Researcher: The target is a Nudix hydrolase domain-containing protein from Actinomycetes.

Target sequence: MLSGMPEAVRGDGSVDLSKMYVALIGRLDRRGRLLWSIPKGHIEDAEDAHTTAEREVWEETGVHGQVFSELGTIDYWFVSEGKRIHKTVHHHLLRVVDGELNDEDPEVTEVAWLPVSHLVEKLAYADERKLARQALDRLPDLARAEAKAGRRTLR

Starting minibinder: QLFKDGKFKLPAVYRDDDGKLIEIYLPDEDVPYSSKEEIKKAYADYIKDMSKKLLEDIYNFLERVNENGNESIELLLDVLQERIDELQ

The two are predicted to dock like this:
């Protein structure tokens, strides 16, 4: 979930990343550590992936977003009850529409807006940091596209 | 810490007494290295920091996938924590 993209574009077309923010969620792990991660979507065969991502982000953060791009997937294997299980997480780029951060989801301990410059260092998981670096590389062009389309951040 | 504050720098390059090329990745600040020993120290510190970050990444991955608290994975997490603590 990204905020401030069109407002980050200067009159000469350069982009001030210090004006952009990203929403992250914090969860306690099994050992009591607060770990920060990207709000998730999940695979639903009967549901549109964009609608799923928008709903999941709203449920986790309280903020309504609109998917504007695909970011990527994270696949991993784990052991549960002596069996190997495969899990896939689909990540999208969302622009903020409205709403306010809240932590009412019982699976989420905290939610926060962070400057995008802190995104990679804040994320606890290497696979999410990889996706974040890919997103950060795209941000200047994405911000210019938002400004050219005449969009404004409502927050 | 190569990615602290989200910054990345090109390596500093130094040639040792044996003619071997040494690359050092430094933070985004001016750090004057005036001797071979200072460069070796900076390189050792950098390698130690990267090793700690790698172990922390492995730790976090194993913890995330250990939904049921599997005893063997918990033992691995304990060992990883000990190695991380040894690196500071």
């Amino acid at each position: 979930m990204l905020s401030g993209m069109p407002e980050a574009v200067r009159g000469d077309g350069s982009v001030d990343l210090s004006k952009m923010y990203v929403a992250l969620i914090g969860r306690l792990d099994r050992r009591g550590r607060l770990l920060w991660s990207i709000p998730k979507g999940h695979i639903e065969d009967a549901e549109d992936a964009h609608t799923t991502a928008e709903r999941e982000v709203w449920e986790e953060t309280g903020v309504h977003g609109q998917v504007f791009s695909e970011l990527g997937t994270i696949d991993y294997w784990f052991v549960s009850e002596g069996k190997r299980i495969h899990k896939t997480v689909h990540h999208h780029l969302l622009r903020v529409v409205d709403g306010e951060l809240n932590d009412e989801d019982p699976e989420v301990t905290e939610v926060a807006w962070l400057p995008v410059s802190h995104l990679v260092e804040k994320l606890a998981y290497a696979d999410e940091r990889k996706l974040a670096r890919q997103a950060l590389d795209r941000l200047p062009d994405l911000a210019r596209a938002e400004a050219k389309a005449g969009r404004r951040t409502l927050r | 810490q190569l990615f602290k504050d989200g910054k990345f720098k090109l390596p500093a390059v130094y040639r040792d007494d044996d003619g071997k090329l040494i690359e050092i990745y430094l933070p985004d600040e001016d750090v004057p290295y005036s001797s071979k020993e200072e460069i070796k120290k900076a390189y050792a510190d950098y390698i130690k920091d990267m090793s700690k970050k790698l172990l922390e990444d492995i730790y976090n991955f194993l913890e995330r996938v250990n939904e049921n608290g599997n005893e063997s994975i918990e033992l691995l997490l304990d060992v990883l924590q000990e190695r991380i603590d040894e690196l500071q």

Modeller: All structures and outcomes here are computed predictions, untested by experiment.

Researcher: What do P11L, in the binder's first strand, and Q81E, in its third helix, do?

Modeller: Together they are predicted to improve binding greatly. Neither original residue holds a steady contact. Now the pose shifts: Leu11 rests against the target's Val79, their backbones hydrogen bonded, and Glu81 forms a salt bridge with target Arg30. Binder Val13 also pairs with the backbone of target Trp77. Leucine has the backbone NH that proline lacks, which may help the strands pair, though either replacement could drive the gain. Both carry forward in the best design so far.

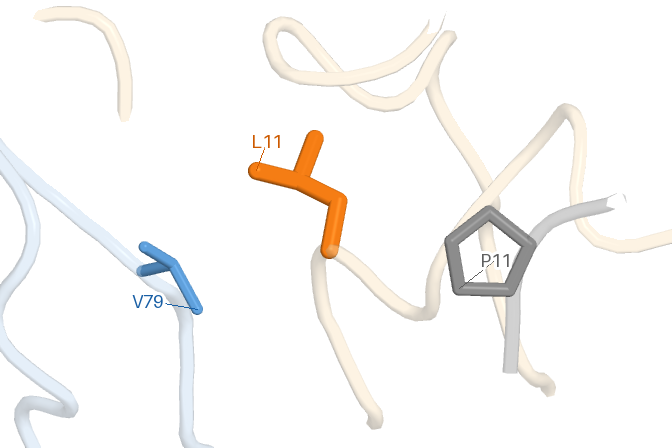
P11L beside target Val79, with the old binder laid onto the new pose, the old side chain gray, the new orange and the target blue. Here and below, any dashes link polar atoms that lie close in one sampled model; the text counts only contacts that most of the models share.

Researcher: What about adding D18E in a loop, with D57H and E63M in the second helix?

Modeller: Predicted binding is severely impaired. His57 touches target Ala126 but loses the aspartate's salt bridge to target Arg129, and Met63 gives up the glutamate's bridge to target Arg30. Position 18 has little contact either way. Removing acids that face arginines is a plausible cause.

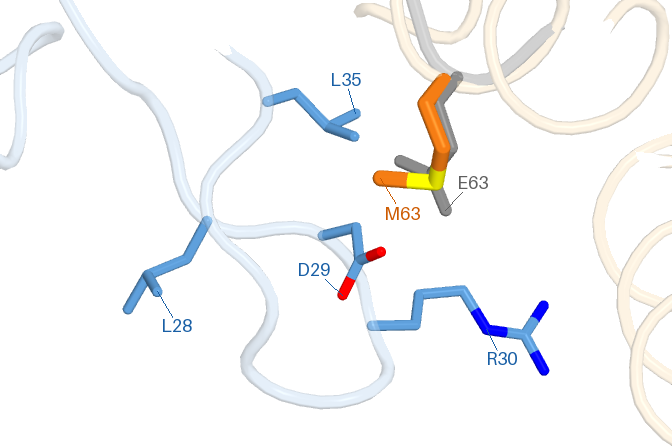
E63M among target Leu28, Asp29, Arg30 and Leu35.

Researcher: Returning to the best design so far, how do E63D and V65T fare in the second helix?

Modeller: They are predicted to impair binding. The shorter Asp63 keeps a hydrogen bond to the backbone of target Arg30 but loses the salt bridge. Thr65 sits against target Tyr76 and Phe78 as valine does, where its hydroxyl may suit the aromatic rings less well than a methyl group.

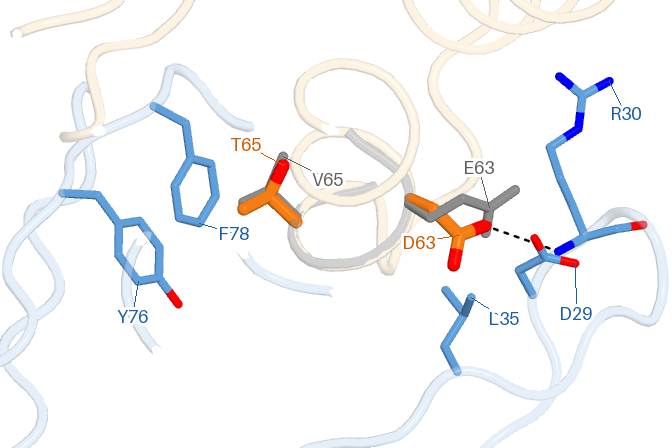
E63D and V65T with target Asp29, Arg30, Tyr76 and Phe78.

Researcher: And A12V in the first strand, with E81I?

Modeller: This mutant is expected to bind far less well, and it has no reliable pose. In the best design so far, Ala12 lies against target Phe78 and Glu81 pairs with target Arg30. Crowding at the strand or the lost charge could be responsible.

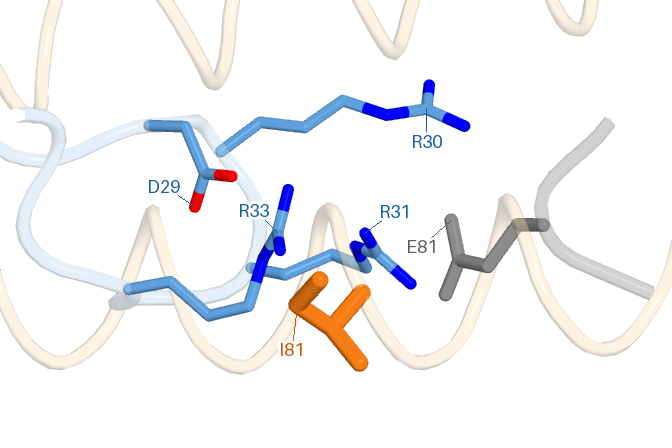
E81I laid onto the earlier pose, near target Arg30, Arg31 and Arg33.

Researcher: What happens with Y59D in the second helix, plus E81W?

Modeller: The prediction is a large impairment, with the binder's placement uncertain. The replacements remove Tyr59, which hydrogen bonds to target Arg30 and Arg31, and the acid at 81, so both may disturb the hold on that arginine loop.

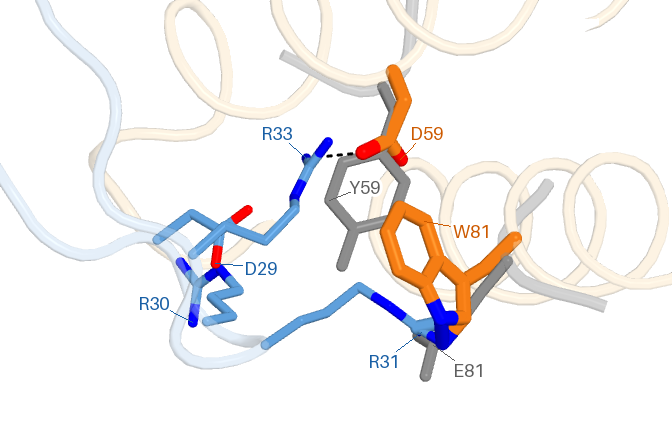
Y59D and E81W with target Asp29, Arg30, Arg31 and Arg33.

Researcher: How about D16N in the first strand, with D57E and E63K?

Modeller: These are predicted to impair binding sharply. No dependable pose emerges, but Lys63 puts a positive charge where glutamate pairs with target Arg30, so repulsion is plausible. Glu57 lengthens the acid facing target Arg129, while the original Asp16 only grazes the target.

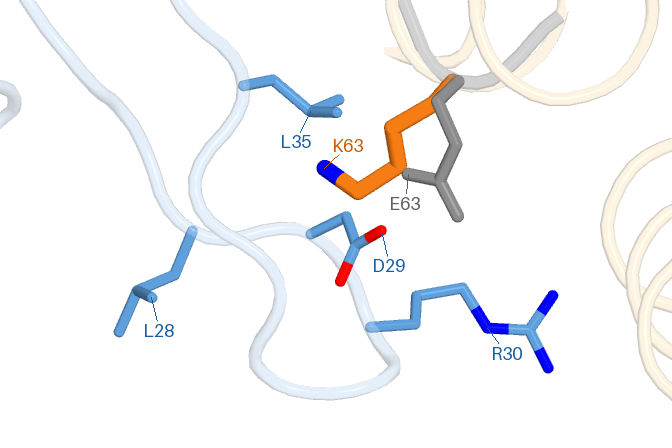
E63K near target Leu28, Asp29, Arg30 and Leu35.

Researcher: Take V13L in the first strand, K53Y in the second helix and N68D in a loop.

Modeller: Modelled binding is impaired. Leu13 keeps the backbone bond to target Trp77 but loses valine's packing against it. Tyr53 swaps a like-charge approach to target Arg129 for a hydrogen bond, while Asp68 brings negative charge near the target's Glu81. That repulsion and the lost packing may outweigh the gains.

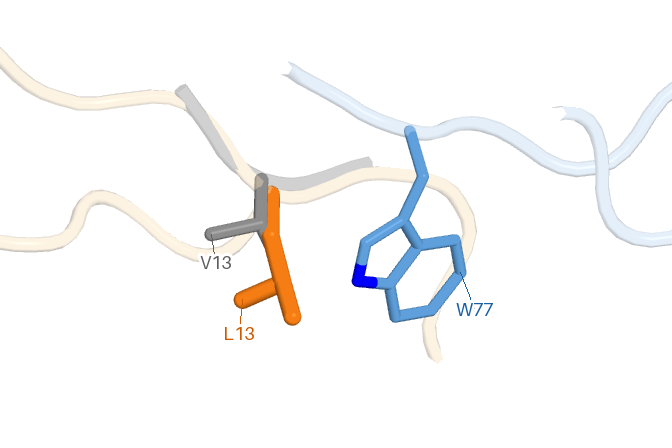
V13L beside target Trp77.

Researcher: What of V13W, with E63Q and R64I in the second helix?

Modeller: The combination is predicted to impair binding. Trp13 preserves valine's contacts with target Trp77. Gln63 and Ile64 keep their packing too, but lose the salt bridges to target Arg30 and Asp127 respectively, suggesting that packing alone is not enough here.

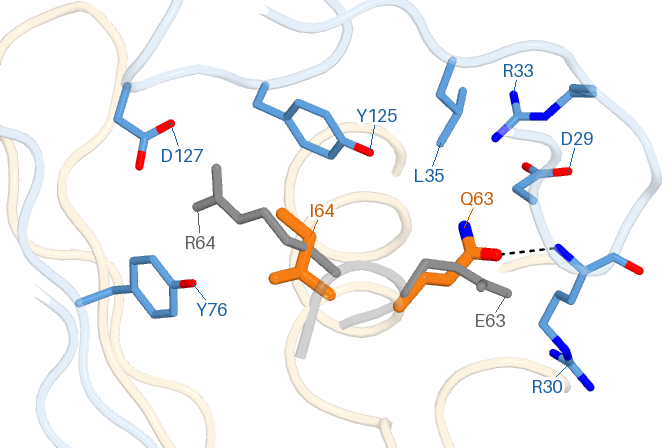
E63Q and R64I with target Arg30, Tyr76, Tyr125 and Asp127.

Researcher: And D17W in a loop, with E74Y and D78K in the third helix?

Modeller: Expected binding falls steeply. Trp17 still lies against target Arg129 and Arg133, without the aspartate's salt bridges. Glu74 and Asp78 both pair with target Arg30, whereas Tyr74 offers it a hydrogen bond and packing, and Lys78 has no lasting contact. Both basic patches seem to prefer acidic partners.

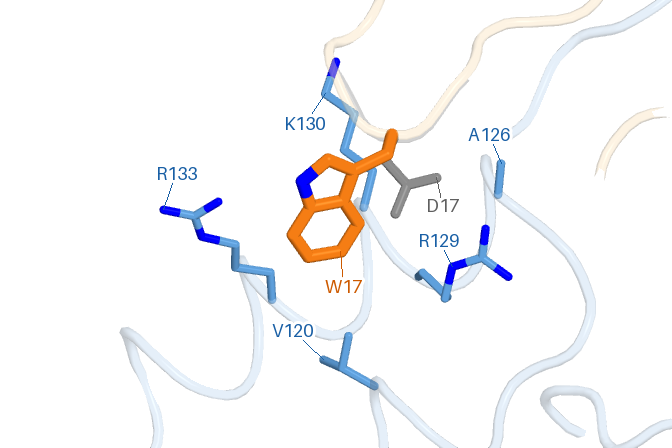
D17W among target Val120, Ala126, Arg129 and Arg133.

Researcher: What does the loop replacement E29P do alongside E63D?

Modeller: Predicted binding is essentially unchanged, so neither is kept. Binder position 29 has no steady contact before or after, and Asp63 again loses the bridge to target Arg30. That loss looks tolerable, which hints that V65T is the costly replacement in the earlier pairing.

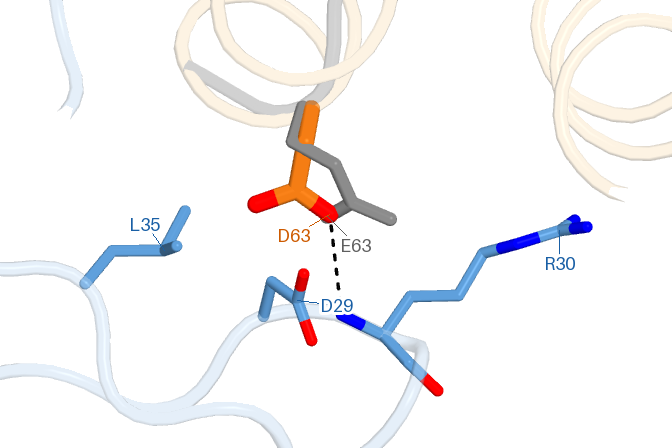
E63D beside target Asp29, Arg30 and Leu35.

Researcher: How does a mutant with L10I in the first strand, N60L in the second helix and N68V compare?

Modeller: It is predicted to impair binding greatly. Ile10 gains contact with target Trp77, and Val68 loses only a glancing touch. Leu60 still packs against target Leu35 and Tyr125, but cannot make asparagine's hydrogen bond to the backbone of target Ala124. Binder Tyr59 also loses its hydrogen bonds to the arginine loop. These polar losses may explain the drop.

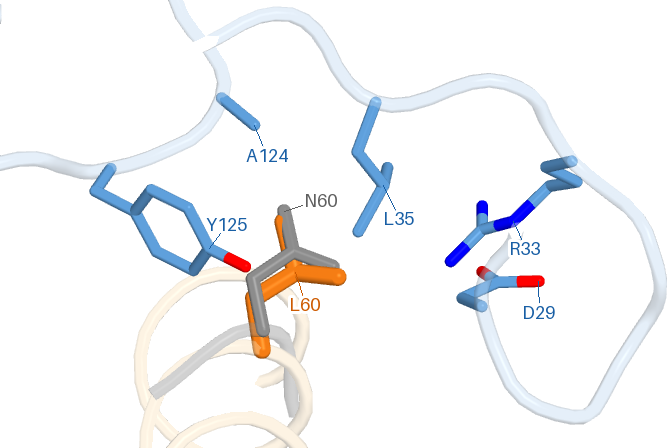
N60L with target Leu35, Ala124 and Tyr125.

Researcher: And the neighbouring pair Y59D and N60E?

Modeller: Computed binding is much weaker, with no trustworthy pose. The tyrosine ring that rests on target Arg31 is gone, as is the amide that bonds to target Ala124. Adding acids near arginines apparently cannot substitute for those specific contacts.

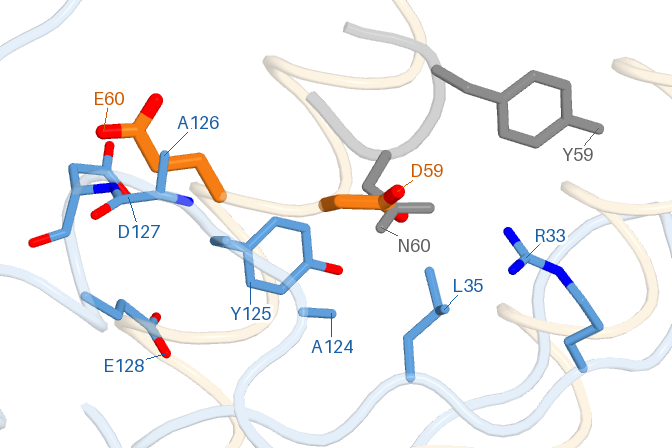
N60E and Y59D laid onto the earlier pose, near target Arg33, Leu35, Ala124 and Tyr125.

Researcher: What comes of R64K with D78P?

Modeller: An impairment of binding is predicted. Lys64 stays against target Tyr76 and Tyr125 but, despite its charge, loses arginine's bridge to target Asp127, perhaps for lack of reach. Pro78 gives up the bridge to target Arg30 and may distort the third helix, where binder Glu81 loses its bridge too.

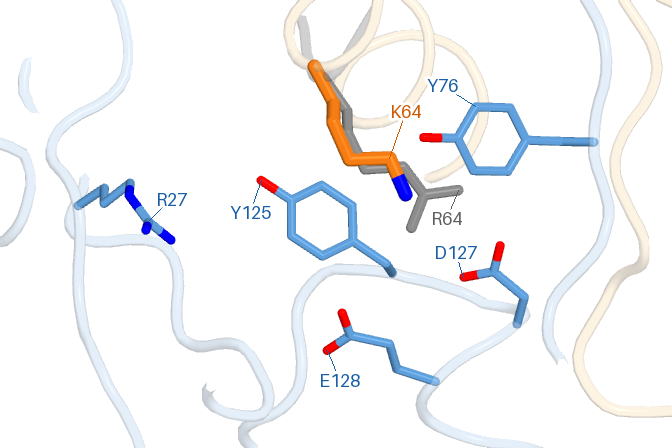
R64K among target Tyr76, Tyr125 and Asp127.

Researcher: Suppose the second helix takes N60V, F61W and E63D.

Modeller: That is expected to impair binding. Val60 loses the hydrogen bond to target Ala124 and Asp63 the bridge to target Arg30, while Trp61 meets target Tyr76 as phenylalanine does. The first strand also loses its backbone bonds to target Trp77 and Val79, so changes in the helix may unsettle the strand pairing.

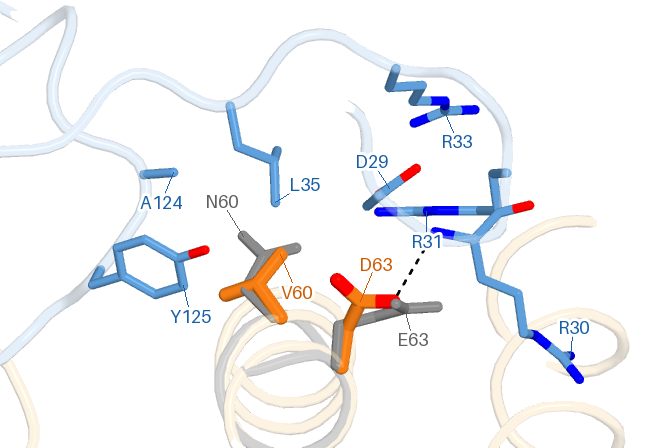
N60V and E63D with target Arg30, Leu35, Ala124 and Tyr125.

Researcher: What about D16E and E74A?

Modeller: Binding is heavily impaired in the prediction, and the binder cannot be placed with confidence. Asp16 only brushes target Ala126 and Lys130, whereas Glu74 forms a salt bridge with target Arg30. Removing that acid is the likelier cause, though the replacements are not separated.

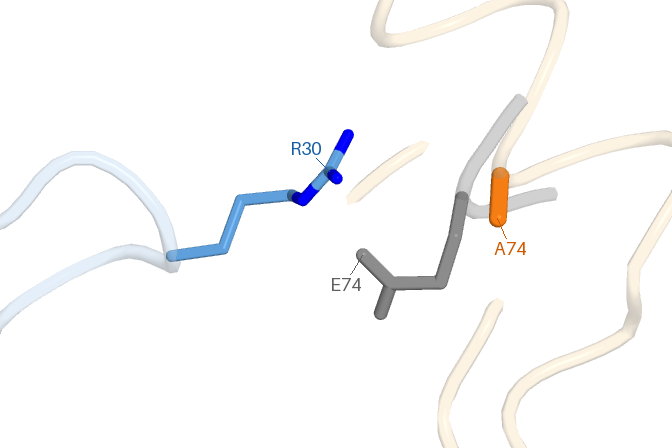
E74A beside target Arg30.

Researcher: How do L77Q and I84M do in the third helix?

Modeller: They leave predicted binding about level and are not carried forward. Gln77, like leucine, lies against target Arg30 with a hydrogen bond, and Met84 loses only a faint contact with target Arg31. Binder Glu74 loses its bridge here, so that bridge alone may not explain the previous result.

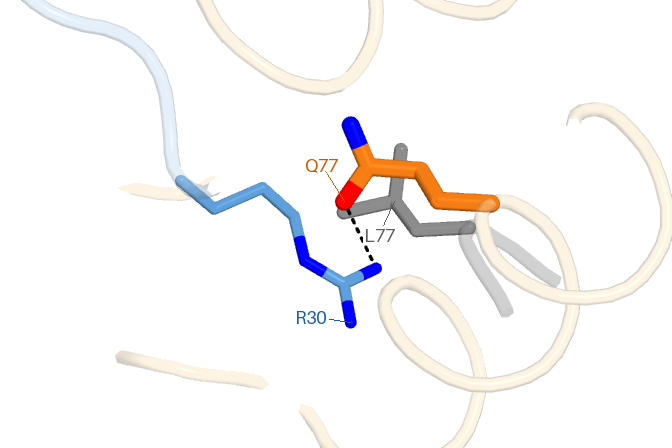
L77Q beside target Arg30.

Researcher: And V13G, with I39L and K41E in the first helix?

Modeller: This mutant is predicted to improve binding and becomes the best design so far. Gly13 keeps the backbone bond to target Trp77, and binder Glu23 now packs against that tryptophan as valine's contact disappears. Positions 39 and 41 have no steady target contact before or after, and binder Glu81 loses its bridge to target Arg30. The contacts do not clearly explain the gain.

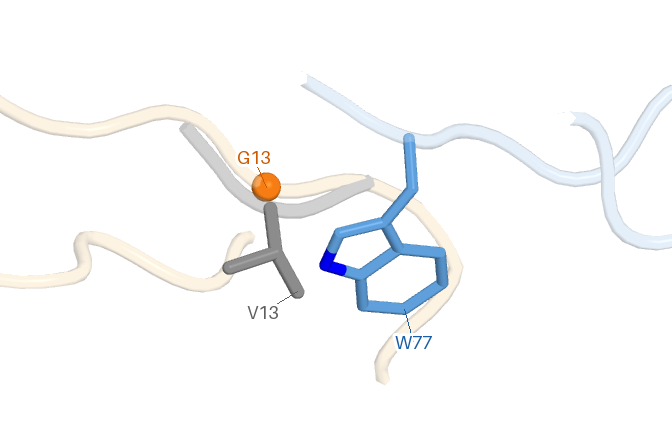
V13G beside target Trp77.

Researcher: Which design is best overall?

Modeller: The one carrying P11L, V13G, I39L, K41E and Q81E, which has a confidently modelled interface and is predicted to bind far better than the start.

Final sequence: QLFKDGKFKLLAGYRDDDGKLIEIYLPDEDVPYSSKEELKEAYADYIKDMSKKLLEDIYNFLERVNENGNESIELLLDVLEERIDELQ

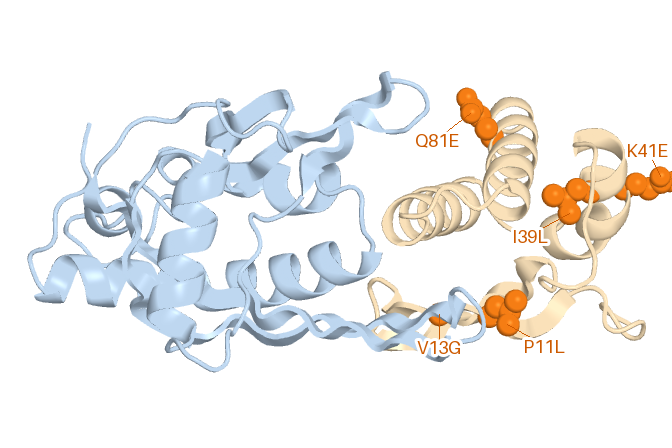
The final complex, with the target pale blue, the binder pale orange and side chains that differ from the start as orange spheres.

Researcher: What does this target want from a binder?

Modeller: The predictions favor a binder strand whose positions 11 and 13 pair with the backbone of target Val79 and Trp77, with leucine at 11 and small residues at 12 and 13. They also favor acids facing arginines: binder Asp17 and Asp57 at target Arg129, and binder Glu74, Asp78 and Glu81 around target Arg30 and Arg31.

In the second helix, they favor Tyr59 and an acid at 63 against that same loop, the Asn60 amide for the backbone of target Ala124, Arg64 for target Asp127, and nonpolar Phe61 and Val65 against target Tyr76.

Since every mutant combines replacements, these preferences are inferences. They argue against neutralizing or reversing the interface charges, putting acids at 59 and 60, making position 60 nonpolar, and placing proline in the pairing strand or the third helix.